Biochemist: Which surface of this bacterial DUF4224 domain-containing protein does our nanobody cover? Here are the sequences, each numbered sequentially.

Target: MIATQVPDRRKPDAEQVSNSIHWHAMTAEQQLAFYRLQGYGYRLLFVRNLLSGPLAIIAQHAQLATISSAGELDLQPDIRLRA

Starting binder: QVQLQESGGGLVQAGGSLTLSCAVSGLTSSIAYNGWFRQAPGKEREFVAAIDTVFGNTYYTDSVKGRFTISRDNAKNTVFLQMNSLKPEDTAVYYCAAARLMRFNGPFRAERFQYWGQGTQVTVSS

Predicted starting complex, target first:
Amino acid sequence: MIATQVPDRRKPDAEQVSNSIHWHAMTAEQQLAFYRLQGYGYRLLFVRNLLSGPLAIIAQHAQLATISSAGELDLQPDIRLRA
Amino acid sequence: QVQLQESGGGLVQAGGSLTLSCAVSGLTSSIAYNGWFRQAPGKEREFVAAIDTVFGNTYYTDSVKGRFTISRDNAKNTVFLQMNSLKPEDTAVYYCAAARLMRFNGPFRAERFQYWGQGTQVTVSS
């Protein structure tokens, strides 16, 4: 008999759940790049799914930047947030 | 939208020193690396040095380590290459370059750089 355990899920706030989803949507290269950037005040905002792969949208204070699926940082991305 | 203009090239005797400058203008906040490349007659453009704008790390090709120093004056948006102990094989056109994308691994190839100056001649006589 296999015992099935339902995970003990506390209800995290929407930001915590959103961050976990976005982290797991990144490639290994993006995760490594973001890991190096965390100590410099970068925060992961969300991941946008492009035909070329996931694009991580990050911010340092109010300044947007992106990490490509290959782990390349773009400090002045040509991105438009939804109006 | 980034413009680069080199200066400071010239003729110098072997063992001498020379400082190259690169004035950087336009959308300078987009730059992840500033770099220098050089091209001798009949050869491919080769990487010399780079400095990143995020961590402040410097990078050099092996043949110039200990002799060349790259630096950046952020207030003046100017990049410098101090060249000491010059050798005849350092003779080349030197190009200032800038890259938008930071890759945390891999070599500095010319294809990674989107913006280029017109070049300045450095000639090292024996």
């Amino acid at each position: 008999m296999i015992a099935t355990q339902v995970p003990d899920r506390r209800k995290p706030d929407a930001e915590q759940v959103s961050n976990s989803i976005h982290w797991h949507a990144m490639t290994a290269e993006q995760q490594l790049a973001f890991y190096r950037l965390q100590g410099y005040g970068y925060r992961l905002l969300f991941v946008r799914n492009l035909l070329s792969g996931p694009l991580a949208i990050i911010a340092q204070h109010a300044q947007l930047a992106t990490i490509s699926s290959a782990g390349e940082l773009d400090l002045q991305p040509d991105i438009r947030l939804r109006a | 939208q980034v413009q680069l203009q080199e200066s400071g090239g010239g003729l110098v005797q072997a063992g001498g020193s020379l400082t190259l400058s690169c004035a950087v203008s336009g959308l300078t906040s987009s730059i992840a690396y500033n770099g220098w490349f050089r091209q001798a007659p009949g050869k491919e453009r080769e990487f010399v040095a780079a400095i990143d704008t995020v961590f402040g790390n410097t990078y050099y090709t092996d043949s110039v380590k200990g002799r060349f120093t790259i630096s950046r004056d952020n207030a003046k948006n100017t990049v410098f290459l101090q060249m000491n102990s010059l050798k005849p094989e350092d003779t080349a056109v030197y190009y200032c370059a800038a890259a938008r994308l930071m890759r945390f691994n891999g070599p500095f190839r010319a294809e990674r750089f989107q913006y280029w100056g017109q070049g300045t001649q450095v000639t090292v006589s024996s």

Structural biologist: It covers a helix face bearing Ala33, Arg36, Leu37 and Tyr40, and a strand and loop running through Glu72, Leu73, Asp74, Leu75 and Gln76. Every structure and binding effect we discuss is predicted, not measured. Each mutant is built on and compared with the best design so far, the reference.

Biochemist: Is L101I, in the binder's CDR3, predicted to weaken or strengthen binding?

Structural biologist: Strengthen it, so this becomes the reference. Leucine packs against the target's Asp74; isoleucine touches Glu72 as well. Branching nearer the backbone may suit that strand.

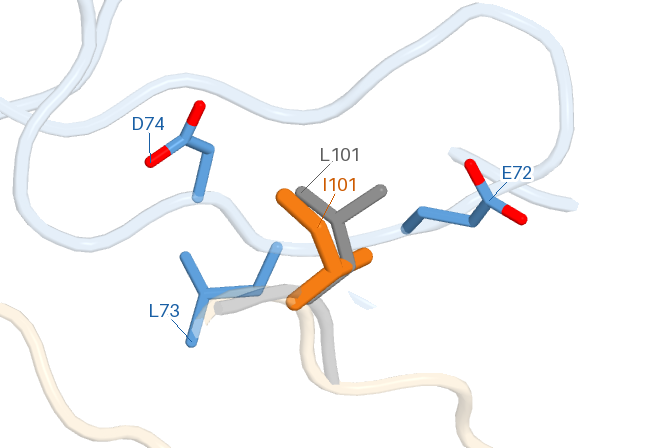
L101I beside target Glu72, Leu73 and Asp74, with the old side chain gray, the new orange and target residues blue. These views use one predicted model apiece and draw its polar contacts as dashes; the description keeps to bonds found in a majority of the models.

Biochemist: In what direction, if any, would N57E with R100K move predicted binding?

Structural biologist: Upward, and both are kept. In CDR2, Asn57 only grazes the target's Arg36, whereas negatively charged Glu57 forms a salt bridge with it. Lys100 keeps arginine's hydrogen bond to the target's Gln76 backbone but here loses the Asp74 salt bridge. Their contributions can't be separated.

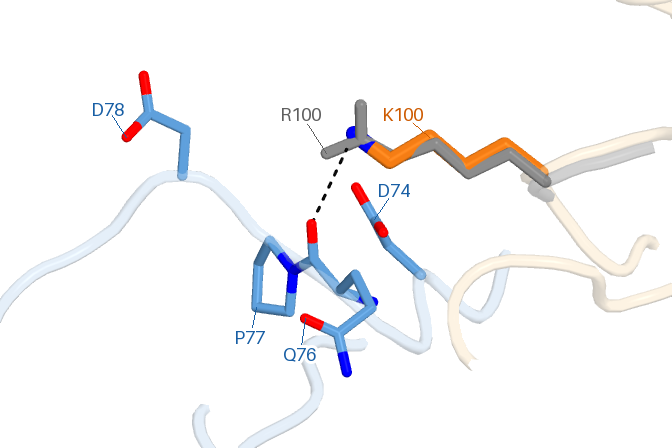
R100K beside target Asp74, Gln76, Pro77 and Asp78.

Biochemist: Is the target expected to be bound less tightly after I31R, F55P and F104G?

Structural biologist: Yes, far less tightly, with no reliable placement of the binder. In the reference, Ile31 brushes the target's Leu75, Phe55 rests against Arg36, Leu37 and Tyr40, and Phe104 against Ala33. Removing both rings plausibly strips the helix of its partners.

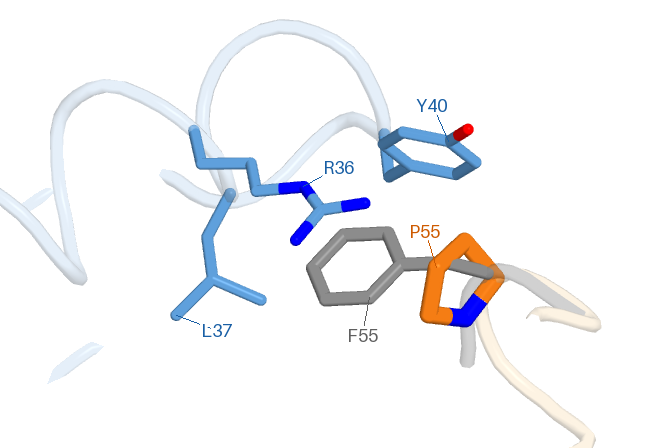
F55P laid onto the reference pose, beside target Arg36, Leu37 and Tyr40.

Biochemist: What's the predicted binding outcome of F104L alone?

Structural biologist: A reduction, so Phe104 stays. Both side chains pack against the target's Ala33, leaving the contacts no help in explaining it.

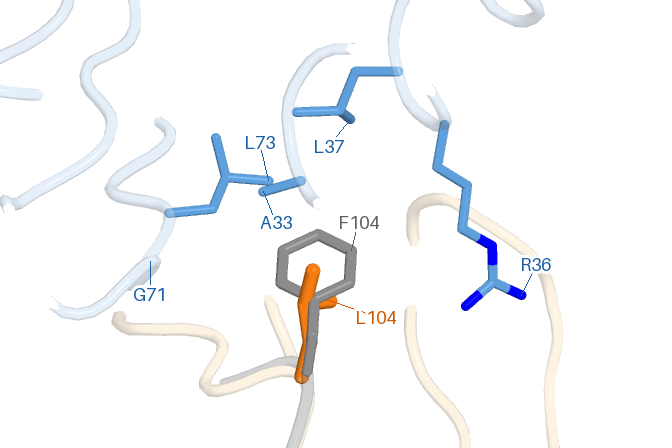
F104L beside target Ala33, Arg36, Leu37, Gly71 and Leu73.

Biochemist: How would I31S, F55Y and I101V change the modelled engagement?

Structural biologist: They weaken it greatly, and no dependable pose emerges. The mutant trims Ile31 near the target's Leu75, adds a hydroxyl to the ring facing the helix, and shortens the side chain touching Glu72 and Asp74. Any could contribute.

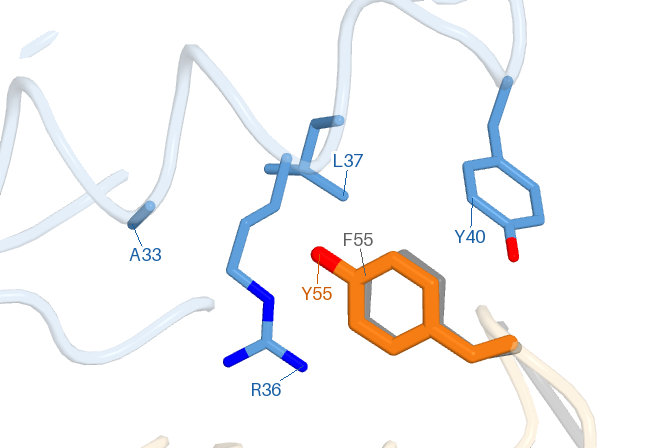
F55Y beside target Ala33, Arg36, Leu37 and Tyr40.

Biochemist: Do A32V, V54I and F104L together weaken or strengthen predicted binding?

Structural biologist: They strengthen it, giving a new reference. CDR1's Ala32 hardly reaches the target's Leu75, but valine packs against Leu73 and Leu75. Ile54 adds Leu37 and Tyr40 to valine's Leu75 contact, and Leu104 stays on Ala33. The extra carbon at 32 and 54 probably fills this hydrophobic patch better.

CDR3 contacts shift too. The binder's Arg103 trades its Glu72 salt bridge for a hydrogen bond to the Ala70 backbone, Arg112 pairs with Glu72, Asn105 hydrogen-bonds to Arg36, and Met102 stops packing against Leu73.

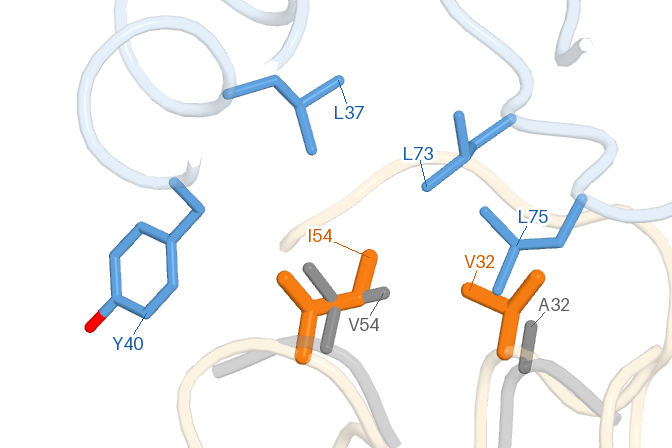
V54I and A32V beside target Leu37, Tyr40, Leu73 and Leu75.

Biochemist: Which way, if any, would L104M move computed binding?

Structural biologist: Sharply downward. Leucine sits against the target's Ala33, while methionine merely skims Gly71. The flexible, unbranched chain apparently fails to settle on the helix.

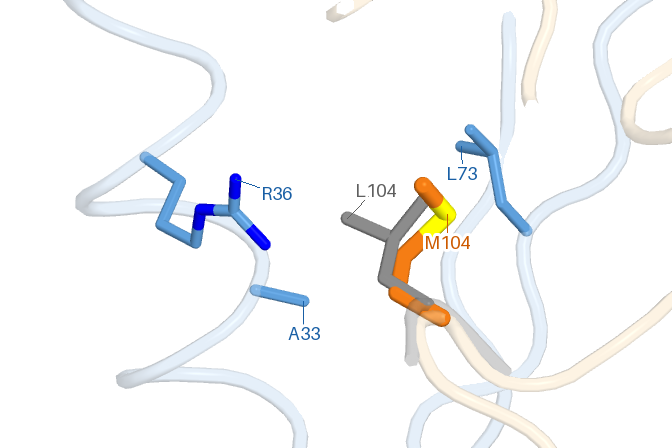
L104M beside target Ala33, Arg36 and Leu73.

Biochemist: Is the target predicted to be held less tightly after reverting with L104F?

Structural biologist: Yes, less tightly. The ring adds the target's Arg36 and Leu37 to Ala33, and Met102's packing and Arg103's salt bridge return. But Val32 loses Leu73, Ile54 loses Tyr40, and Arg103 loses Ala70. The preferred size at 104 seems to depend on the binder's other residues: alongside Val32 and Ile54, leucine does better.

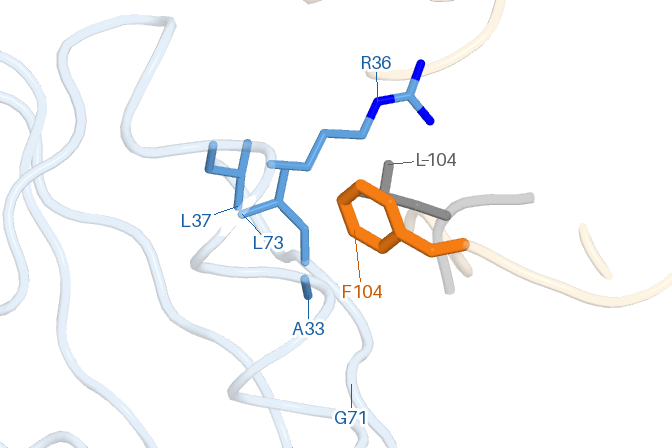
L104F beside target Ala33, Arg36, Leu37, Gly71 and Leu73.

Biochemist: What's the expected binding outcome of I101L?

Structural biologist: A reduction. Both isomers touch the target's Glu72 and Asp74 here, although the binder's Ile54 exchanges Tyr40 for Leu73. The cause is unclear, but isoleucine is now preferred in two backgrounds.

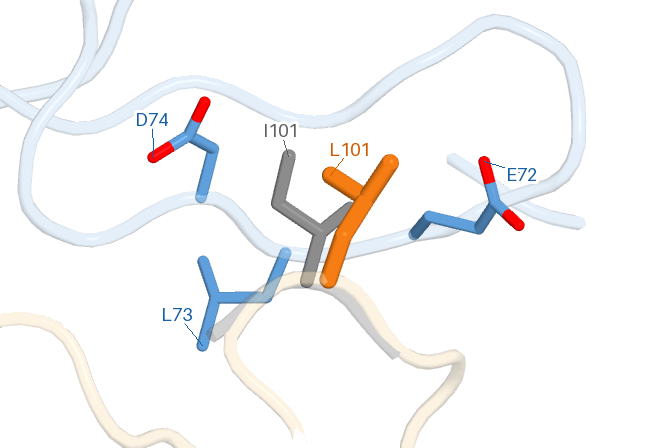
I101L beside target Glu72, Leu73 and Asp74.

Biochemist: How would F55V with I101P change predicted engagement?

Structural biologist: They weaken it severely, leaving the docking uncertain. Valine offers the target's helix less surface than Phe55. Proline, replacing Ile101 against Glu72 and Asp74, could distort the backbone beside Met102, which hydrogen-bonds to the target's Leu73.

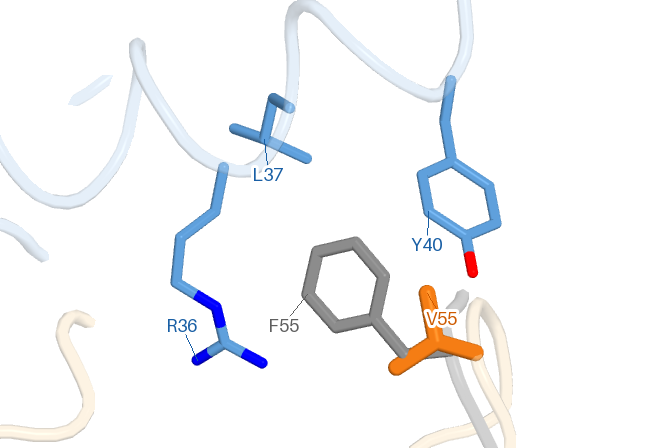
F55V laid onto the reference pose, beside target Arg36, Leu37 and Tyr40.

Biochemist: Are F55G, K100A and I101L predicted to weaken or strengthen binding?

Structural biologist: Weaken it. Gly55 retains only a glancing contact with the target's Tyr40. In the current reference, Lys100 both salt-bridges Asp74 and bonds to the Gln76 backbone; alanine holds nothing steadily. Leu101 keeps Asp74, loses Glu72 and gains a backbone hydrogen bond with Leu73. New contacts may cushion the loss: the binder's Asp52 pairs with Arg36, Ile54 reaches Leu73, and Leu104 reaches Leu37.

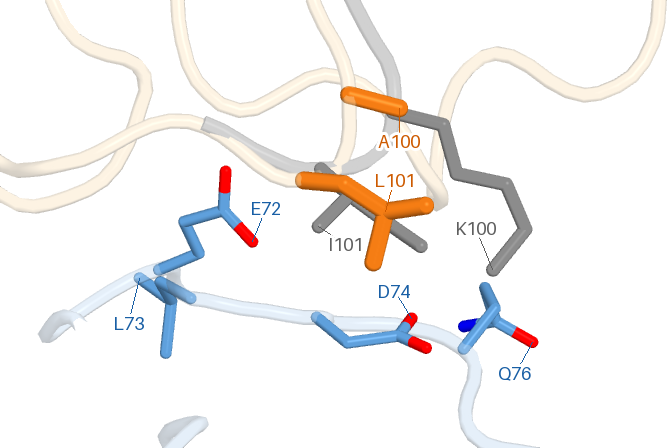
I101L and K100A beside target Glu72, Leu73, Asp74 and Gln76.

Biochemist: In what direction, if any, would K100Y move modelled binding?

Structural biologist: Downward. Tyrosine gives up both of lysine's polar interactions and only brushes the target's Leu73, Asp74 and Leu75. A positive charge probably suits this acidic spot better than a neutral ring.

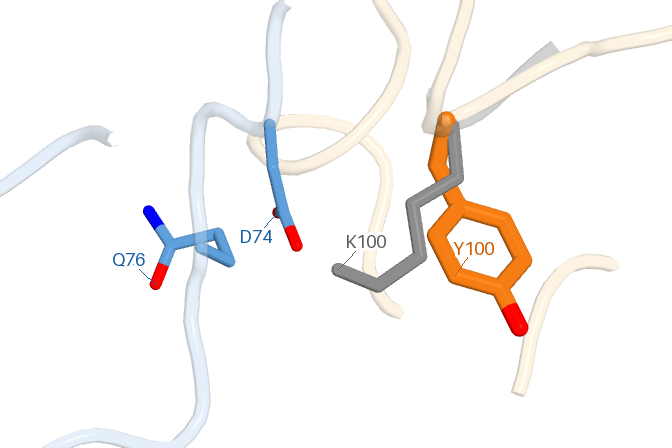
K100Y beside target Asp74 and Gln76.

Biochemist: Should we expect looser binding after S30D, F55L and L104S?

Structural biologist: Yes, much looser, without a trustworthy pose. The mutant puts a charge where Ser30 meets the target's Gln76, replaces the ring against the helix, and makes Ala33's partner small and polar. Lost hydrophobic packing is a plausible cause, though no mutation is isolated.

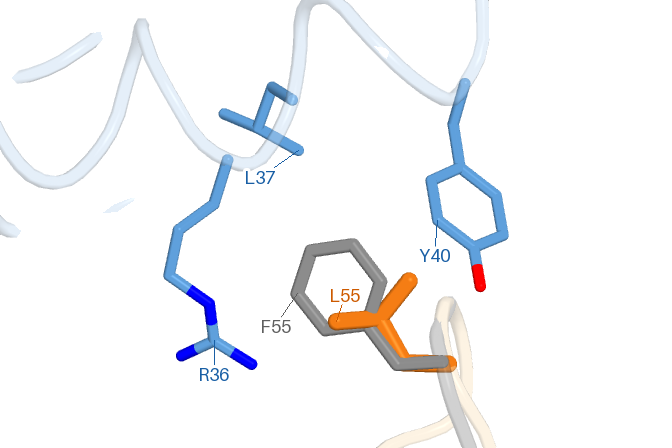
F55L laid onto the reference pose, beside target Arg36, Leu37 and Tyr40.

Biochemist: What's the computed binding outcome of F55Y by itself?

Structural biologist: A large reduction, with no convincing pose. Phenylalanine packs against the target's Arg36, Leu37 and Tyr40, and tyrosine differs by just a hydroxyl. That polar tip may be hard to accommodate without disturbing the packing.

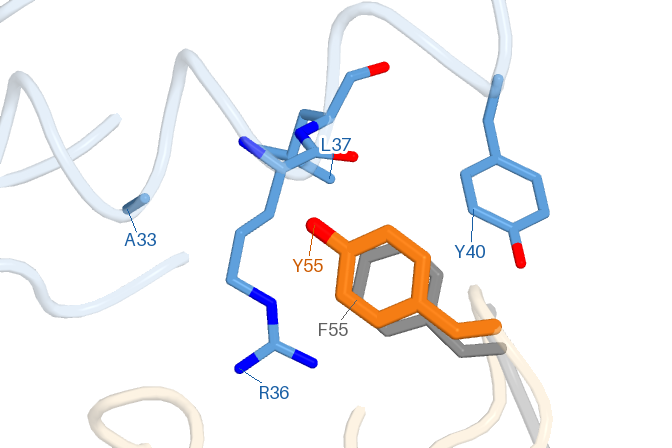
F55Y beside target Ala33, Arg36, Leu37 and Tyr40.

Biochemist: How would S29L, S30A and F55Y change predicted engagement?

Structural biologist: They weaken it greatly. The binder's Leu29 loses serine's hydrogen bond to the target's Gln76 and scarcely meets it or Leu75, while Ala30 keeps its Gln76 contact. Tyr55 hydrogen-bonds to the Arg36 backbone and packs against Arg36 and Tyr40, but loses Leu37. Ile54 swaps Tyr40 for Leu73, and Leu104 leaves Ala33. The new bond apparently can't make up for these losses.

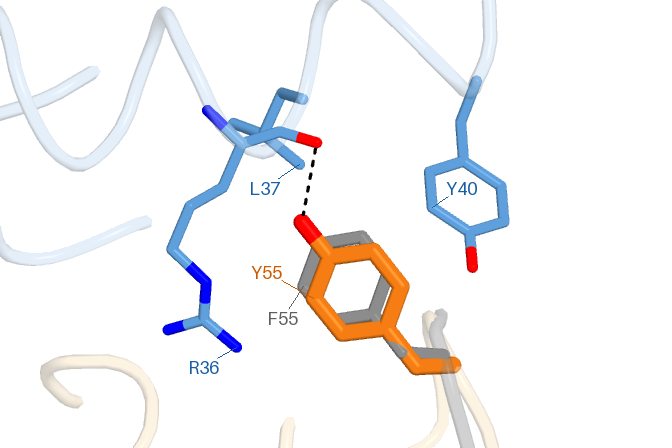
F55Y beside target Arg36, Leu37 and Tyr40.

Biochemist: Does N105G weaken or strengthen predicted binding?

Structural biologist: It strengthens it, and is kept. Asparagine hydrogen-bonds to the target's Arg36, whereas glycine makes no lasting contact, so contacts don't explain the gain. Glycine might relieve strain in CDR3.

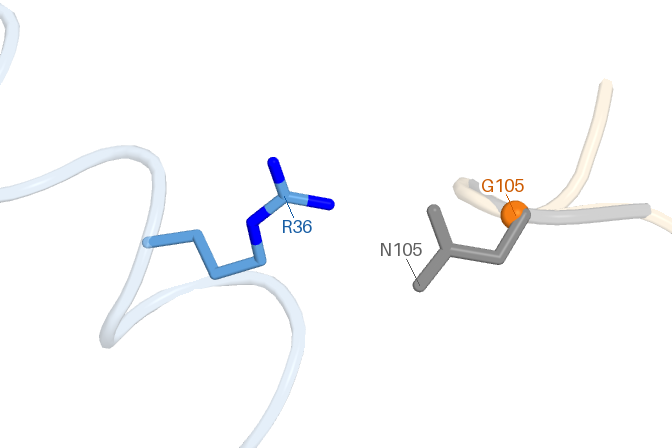
N105G beside target Arg36.

Biochemist: Which design comes out best overall?

Structural biologist: That mutant, combining A32V, V54I, N57E, R100K, L101I, F104L and N105G. Its predicted binding is far better than the starting binder's, with moderate confidence in the interface.

Final binder: QVQLQESGGGLVQAGGSLTLSCAVSGLTSSIVYNGWFRQAPGKEREFVAAIDTIFGETYYTDSVKGRFTISRDNAKNTVFLQMNSLKPEDTAVYYCAAAKIMRLGGPFRAERFQYWGQGTQVTVSS

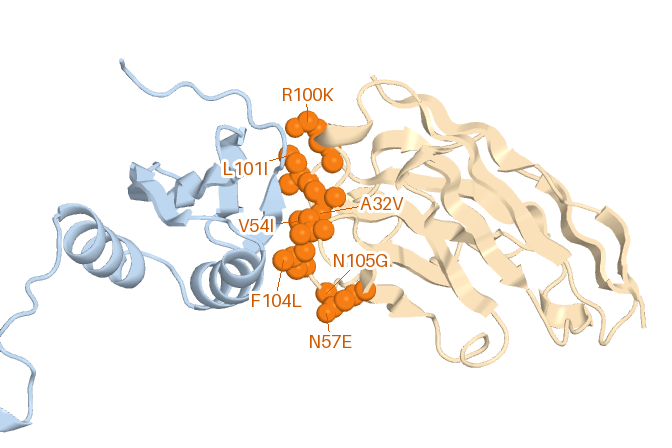
The final complex, target pale blue and binder pale orange, with side chains differing from the start as orange spheres.

Biochemist: So what does this target want from a binder?

Structural biologist: The predictions favor hydrophobic packing bordered by complementary charges. The binder's Phe55 covers the target's Arg36, Leu37 and Tyr40. Val32 and Ile54 fill the patch around Leu75, and in their company Leu104 suits Ala33. Along the target's strand, Ile101 lies against Glu72 and Asp74, while Met102 pairs backbones with Leu73.

For charge, the favored design offers Glu57 to the target's Arg36, Lys100 to Asp74 and Arg112 to Glu72, which Arg103 also touches. Its Ser29 and Ser30 meet Gln76, and glycine beats asparagine at 105.

The predictions argue against replacing Phe55, even with tyrosine: every mutant that does so fares worse, though only tyrosine is tried alone. They also disfavor methionine at 104, leucine at 101 and losing the positive charge at 100.